Antibody Fv designs against ribosomal silencing factor RsfS

Target, RsfS from a Bacillota bacterium: MENSAQRGAKVAARAADWRKAEDVLILKMPEIMADTEYFVICSAPTDVQVRAIVNSITGAMADEGFEILRHEGRGTTNWVLLDYGNVVVHVFLEEDRRYYDLERLWADAERIAWA

Starting Fv, with each chain numbered sequentially: VH: QVQLQQSGPGLVKPSGTLSLTCAVSGASISGGSIWSWVRQSPGRGLEWIGGIVLNRFPSYSPSLKSRVTMSVDQPKNQFSLHLTSVTAADTAVYYCARHERTNSYWGQGTLVTVSS VL: DIQLTQSPSSLSVSVGDRVTITCRASQAIINYFAWYQQKPGKAPKLLLYAASNRQSGVPSRFSGSGSGTDFTLTISSLQPEDFATYYCQHLGYQSFFGGGTKVEIK

Backbone model:
């Protein structure tokens, strides 16, 4: 059974994919992350594409009734963080995704199918 | 215009706890960056102490891991270093830093002396 | 853990000399590699990121090359303001610095 957080993660992932984000991932966070159930991680090779992906995600999430709590990196393209509470979305410029390598911190996390 | 301002005592007694704070302006501490502490013993090279990613997930130098903690005070836009059970070997200049792929921002440095 | 070995530990050189500093990693570097300059009493200053890209404001006489385990910083014609200590750094899940190379006036 899909809960609200998982539905939100999938909305974000599909919106990213619609705008051709690369390597879109949903990670199920461990229970020690009490405030956050899912990370959505994606990237793009250019500034323009990163901005388009962010706009697609924020629009789609708002349309589905998910309230954004924090928007970090507003006006930048290197690493944008969209915090919806139980779901946190990370949109990277491709080179910054490799630099920060968040996925390695959570290499054992369950990956959730979203297509 | 990202600026990092350090504070904390410059003298710590042996076996005590070294505590330093880095106040950040011009950027949010909860934004996407690596926030780190680095130290440099007199006449020696740079030693990475640890870093925090995503405002919550520290990674520490293996040689210091048992004695070090880092924390974030998001409302104050600050992050802190705590190093316990200090000895004279911990005497160093301590720097806080913000690391991005293309930029690095550093605090002014704090000399901490461990002496009775 | 990745160990970074810088060579040489010090150089005695003249203005105008070509300076080459090497950094060797104990394992291949998958993440980013950086070079820093540090002058006495100052915080380190980022010179090169991703092995070969100059930070804004860094003169073109500074260049970097290498991948995998072997990295090189070159100063094509040393200027008086370039006398400093240089550090390599591996940036990733954990971070490590090389031992430093002190560049001194002959």

All structures and shifts in binding described here are computed predictions, unconfirmed by measurement.

Variant 1. As a result of heavy V53P, predicted affinity falls sharply. Heavy Val53 in CDR-H2 packs against target Trp79, whereas the proline version yields no reliable pose. Proline restricts the backbone and lacks an amide hydrogen, so it may distort the loop. The starting design remains the reference.

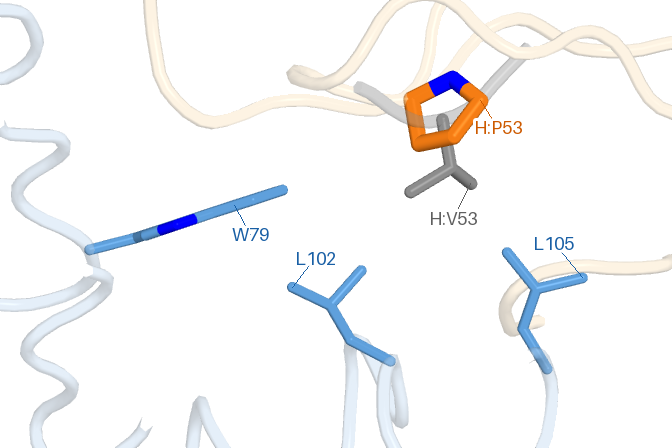
Heavy V53P beside target Trp79, Leu102 and Leu105, with the old side chain gray, the new one orange and target residues blue. Throughout, dashed lines are the polar contacts of just the one model drawn; only those that persist from model to model count as bonds in the text.

Variant 2. Against the reference, heavy S33A is predicted to make a better binder. Serine and alanine at this CDR-H1 position both only graze target Trp79 and Tyr100, so local contacts do not explain the gain. Elsewhere, light Tyr93 gains packing on target Arg104, and heavy Gln74 loses its hydrogen bond to target Arg70. This becomes the reference.

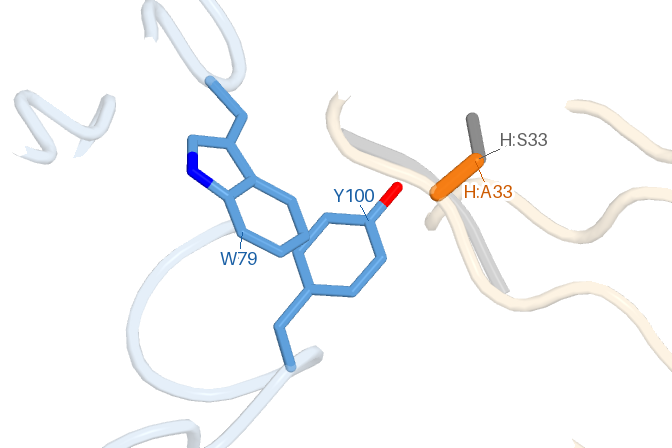
Heavy S33A near target Trp79 and Tyr100.

Variant 3. With heavy S30A, the modelled interaction is preserved. Heavy Ser30 in CDR-H1 hydrogen-bonds to target Arg70 and Glu72, while alanine makes only glancing contact. These bonds seem to add little, perhaps because water can replace them. The change is not kept.

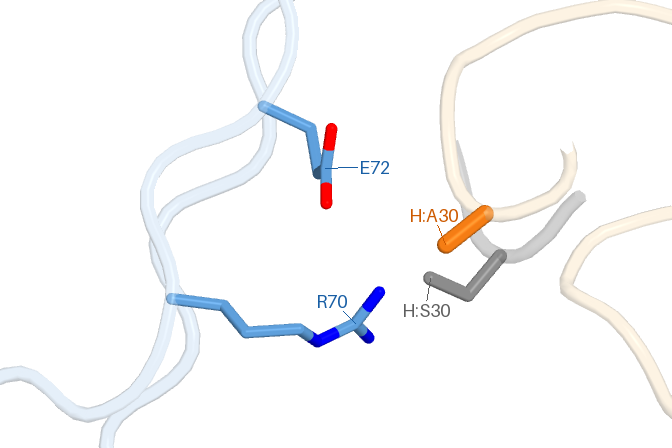
Heavy S30A near target Arg70 and Glu72.

Variant 4. With light Q94E, the Fv is predicted to bind more tightly. Neither glutamine nor glutamate at this CDR-L3 position touches the target steadily, and light Tyr93 loses its packing on target Arg104. The contacts leave the gain unexplained, though longer-range attraction to that arginine is possible. This becomes the reference.

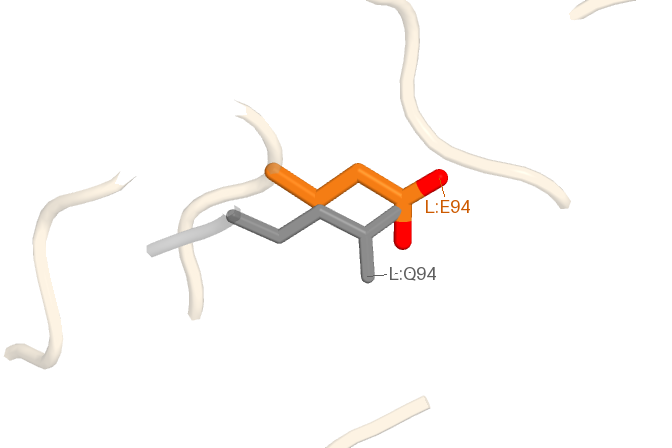
Light Q94E, with no target residue close enough to draw.

Variant 5. Given heavy S28A, I34L and L54F, the Fv is expected to bind less strongly. Heavy Ala28 loses the hydrogen bond to target Glu72, and heavy Leu34 only brushes target Tyr100, where isoleucine packs. Heavy Leu54 sits against target Phe39, Trp79, His90 and Leu102; phenylalanine keeps Trp79 but turns to Arg70, Glu72 and Leu81 as the pose shifts. A new salt bridge from heavy Arg56 to target Asp83 apparently does not compensate. No single change can be blamed, and the reference stands.

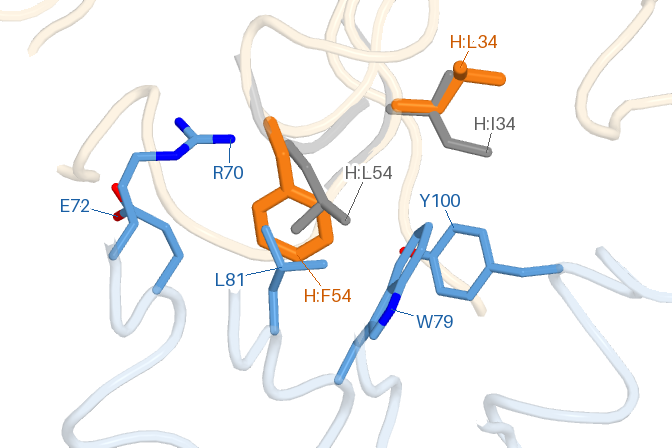
Heavy L54F and I34L near target Arg70, Glu72, Trp79, Leu81 and Tyr100, with the old binder laid onto the new pose.

Variant 6. Heavy G32R causes a large drop in predicted affinity. Heavy Gly32 in CDR-H1 lightly touches target Trp79 and Tyr100, and with arginine no dependable pose emerges. The loop may lack room for a side chain or need glycine's backbone freedom. The change is dropped.

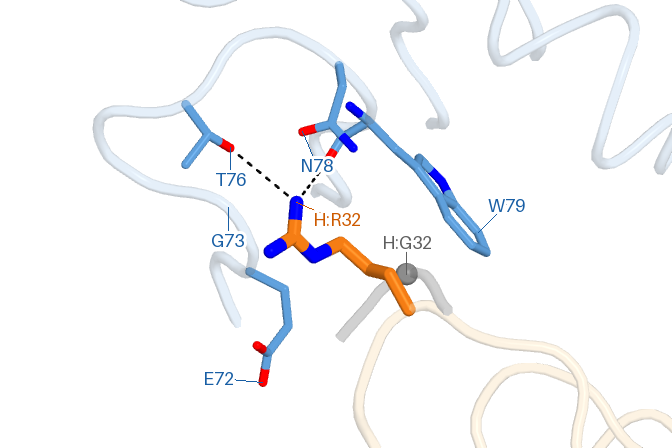
Heavy G32R near target Glu72, Asn78 and Trp79.

Variant 7. Heavy S30R and G31D with light L91Q are predicted to leave a poorer binder than the reference. Heavy Arg30 forms a salt bridge with target Glu72 but lies close to the positive target Arg70, while heavy Asp31 brings negative charge near Glu72. Light Gln91 packs on target Tyr99 as leucine does. Repulsion at this mixed-charge patch is a plausible cause, though not isolated. None is kept.

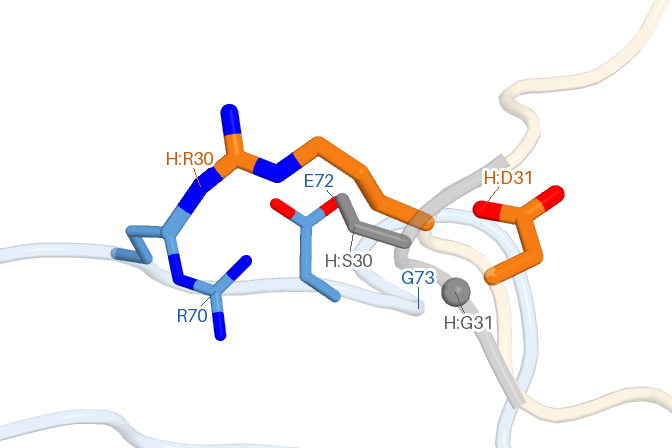
Heavy S30R and G31D near target Arg70 and Glu72.

Variant 8. In the heavy G32A variant, the modelled interaction is greatly weakened. Alanine adds packing on target Trp79 and a backbone hydrogen bond to target Tyr100, while heavy Ser30 loses its bond to target Arg70. These contacts hardly account for so large a loss. Since both alanine and arginine fare badly, the loop probably depends on glycine, which stays.

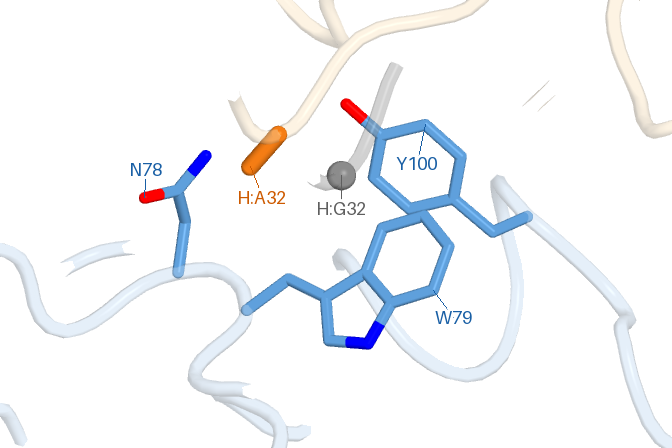
Heavy G32A near target Asn78, Trp79 and Tyr100.

Variant 9. With heavy S28D and G31S plus light Y93F, the Fv is predicted to bind more loosely. Heavy Asp28 replaces a hydrogen bond to target Glu72 with a nearby like charge, and heavy Ser31 makes no lasting contact. Light Phe93 still packs on target Leu105 but, lacking the hydroxyl, loses the bond to the backbone of target Tyr100. Either lost bond or the repulsion could contribute. The reference is unchanged.

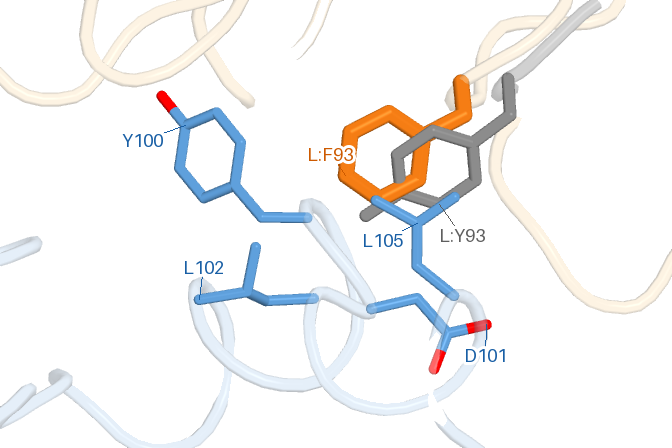
Light Y93F near target Tyr100, Asp101, Leu102 and Leu105.

Variant 10. Given heavy E100V, the Fv is expected to bind about as strongly. Heavy Glu100 in CDR-H3 hydrogen-bonds to target Tyr99 through its own backbone, whereas valine only skims target Tyr99 and Tyr100. Neither the bond nor the charge appears essential. The change is not adopted.

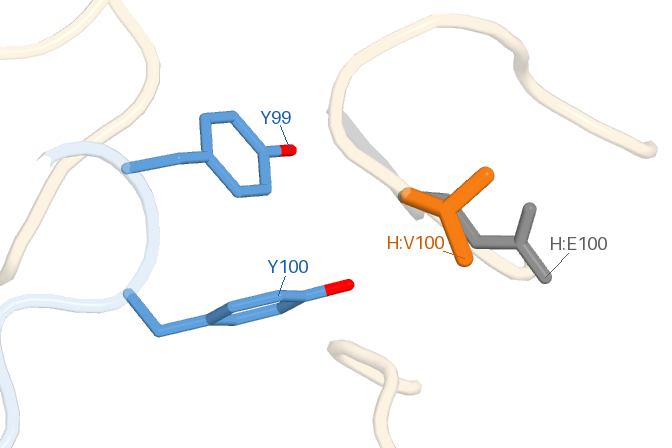
Heavy E100V near target Tyr99 and Tyr100.

Variant 11. As a result of heavy S30Y with light L91Q and Y93R, predicted affinity increases. Heavy Tyr30 gives up serine's bonds but reaches further, packing on target Arg70, Leu81 and Asp83 and hydrogen-bonding to Asp83. Its uncharged ring plausibly suits this partly charged, partly hydrophobic surface. Light Gln91 stays on target Tyr99. Light Arg93 keeps the contacts with target Leu105 and the Tyr100 backbone, adding packing on Tyr100 and a bond to the Asp101 backbone, despite lying near target Arg104. Heavy Val53 leaves target Trp79, while heavy Ile34, Arg56 and Phe57 gain packing. Credit cannot be divided, and all three changes enter the reference.

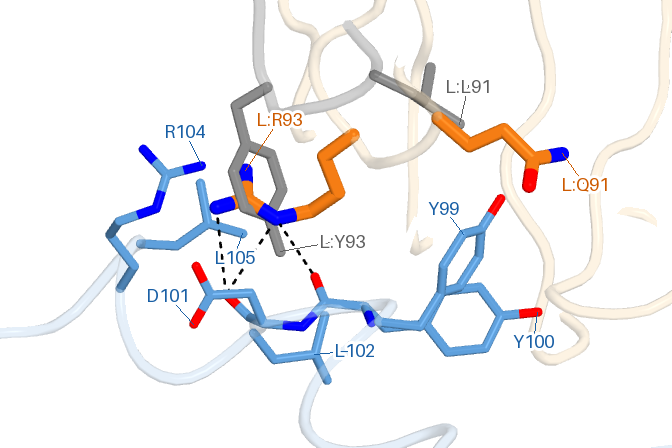
Light Y93R and L91Q near target Tyr99, Tyr100, Asp101, Arg104 and Leu105.

Variant 12. Against the reference, light Y32H is predicted to leave binding essentially unchanged. Both rings pack on target Tyr99 from CDR-L1, so the smaller one seems sufficient. A salt bridge that light Glu94 makes with target Arg104 in the reference disappears without evident cost. Tyrosine stays.

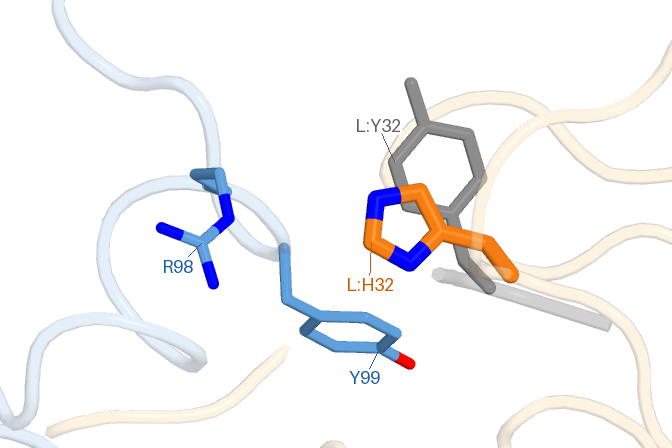
Light Y32H near target Arg98 and Tyr99.

Variant 13. With heavy Y30H, A33N and F57W, the modelled interaction is much weaker. The shorter heavy His30 packs on target Arg70 and Glu72 but no longer reaches Leu81 or Asp83. Heavy Asn33 remains a marginal contact. In CDR-H2, heavy Trp57 keeps target Met33 and Trp106 but trades Leu105 for Phe39. Heavy Ser28 and light Arg93 also lose hydrogen bonds, so the cost may be spread widely. All three changes are discarded.

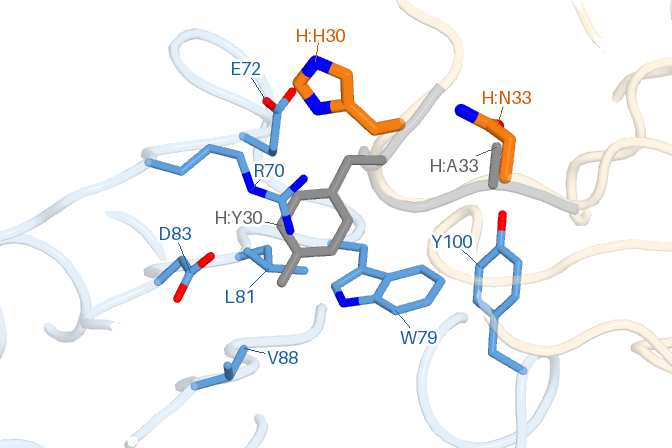
Heavy Y30H and A33N near target Arg70, Glu72, Trp79, Leu81, Asp83 and Tyr100.

Variant 14. With heavy L54F alone, the Fv is predicted to bind far more loosely. Phenylalanine keeps target Phe39 and His90 but exchanges Trp79 and Leu102 for Leu81 and Val88. Across the interface, light Arg93 loses its bonds to the target backbone and light Glu94 its salt bridge. The rigid ring probably fits this hollow less well than leucine, consistent with variant 5. Leucine stays.

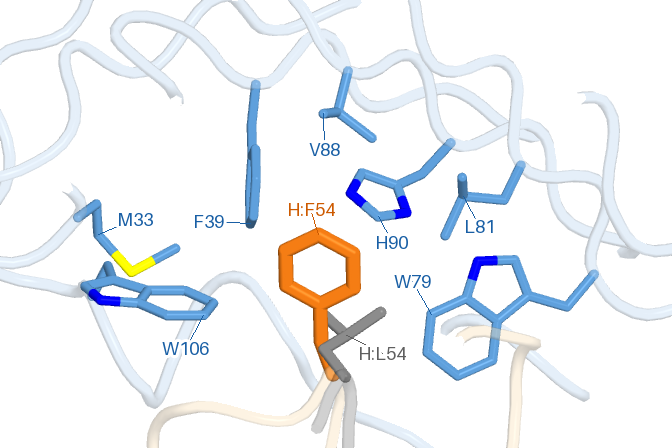
Heavy L54F among target Phe39, Trp79, Leu81, Val88 and His90.

Variant 15. Given light R93E, the Fv is expected to bind about as strongly as the reference. Glutamate gives up arginine's contacts with target Tyr100, Asp101 and Leu105 and packs on target Arg104, while light Glu94 loses its salt bridge. Relief of repulsion and a new hydrogen bond from light Gln91 to target Tyr99 may offset these losses. Arginine is retained.

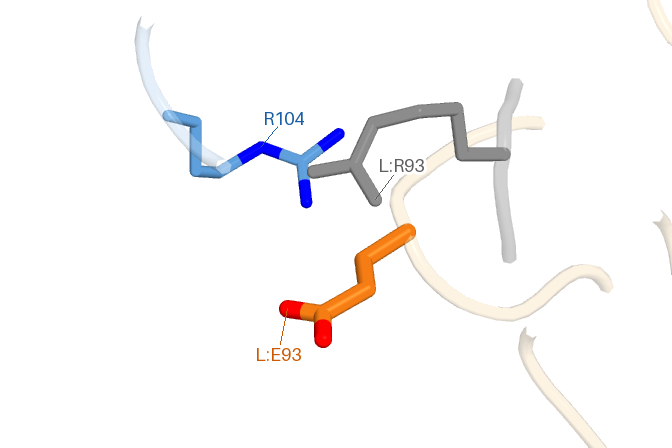
Light R93E beside target Arg104, with the old binder laid onto the new pose.

Variant 16. As a result of heavy I34V, F57Y and E100T, predicted affinity drops steeply. The shorter heavy Val34 keeps target Tyr100 but loses Tyr99. Heavy Tyr57 keeps target Trp106 but loses Met33 and Leu105, perhaps because its hydroxyl suits these nonpolar neighbors poorly. Heavy Thr100 gains a backbone hydrogen bond to target Tyr99, and light Glu94 loses its salt bridge. Reduced hydrophobic packing is a likely cause, but no change is isolated and none is kept.

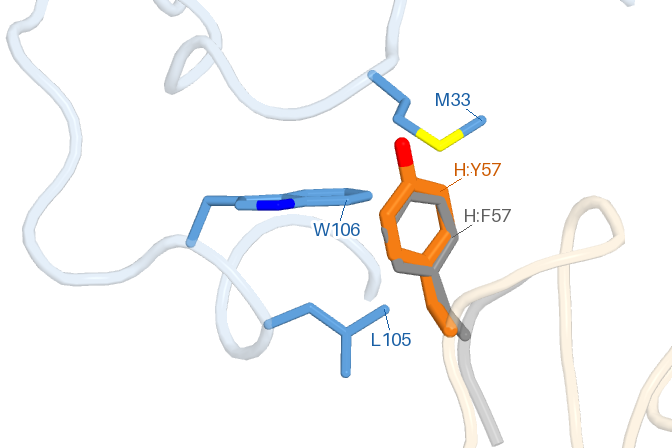
Heavy F57Y near target Met33, Leu105 and Trp106.

The best design is variant 11, carrying heavy S30Y and S33A and light L91Q, Y93R and Q94E. It is predicted to bind far better than the start, with a confidently modelled interface.

Final sequence: VH: QVQLQQSGPGLVKPSGTLSLTCAVSGASIYGGAIWSWVRQSPGRGLEWIGGIVLNRFPSYSPSLKSRVTMSVDQPKNQFSLHLTSVTAADTAVYYCARHERTNSYWGQGTLVTVSS VL: DIQLTQSPSSLSVSVGDRVTITCRASQAIINYFAWYQQKPGKAPKLLLYAASNRQSGVPSRFSGSGSGTDFTLTISSLQPEDFATYYCQHQGRESFFGGGTKVEIK

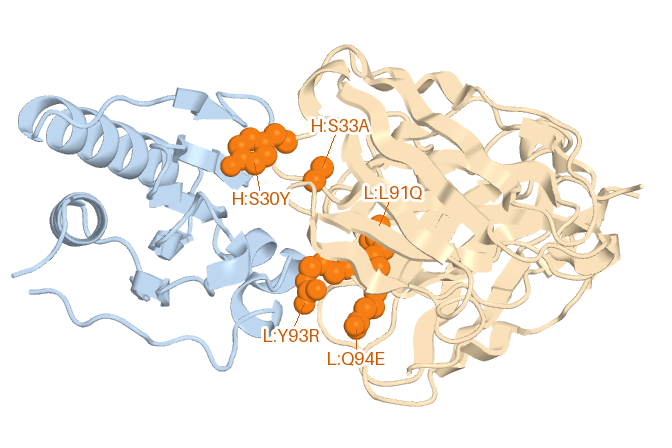
The final complex, with the target pale blue, the binder pale orange and side chains that differ from the start as orange spheres.

The predictions favor closely fitted hydrophobic side chains at the core: leucine at heavy 54 against target Phe39, Trp79, His90 and Leu102, phenylalanine at heavy 57 against target Met33, Leu105 and Trp106, and isoleucine at heavy 34 against target Tyr99 and Tyr100. Only heavy 54 is tested alone. Target Tyr99 also takes a ring at light 32 and leucine or glutamine at light 91.

Around that core, they favor alanine at heavy 33 and glutamate at light 94, near target Arg104. The best design also places tyrosine at heavy 30 across target Arg70, Leu81 and Asp83, and serine at heavy 28 against target Glu72. Heavy Arg101, never varied, forms salt bridges with target Glu95 and Asp96. Light 93 tolerates either charge.

The predictions argue most clearly against replacing heavy Gly32, proline at heavy 53 and phenylalanine at heavy 54. More tentatively, they disfavor putting like charges beside target Arg70 and Glu72.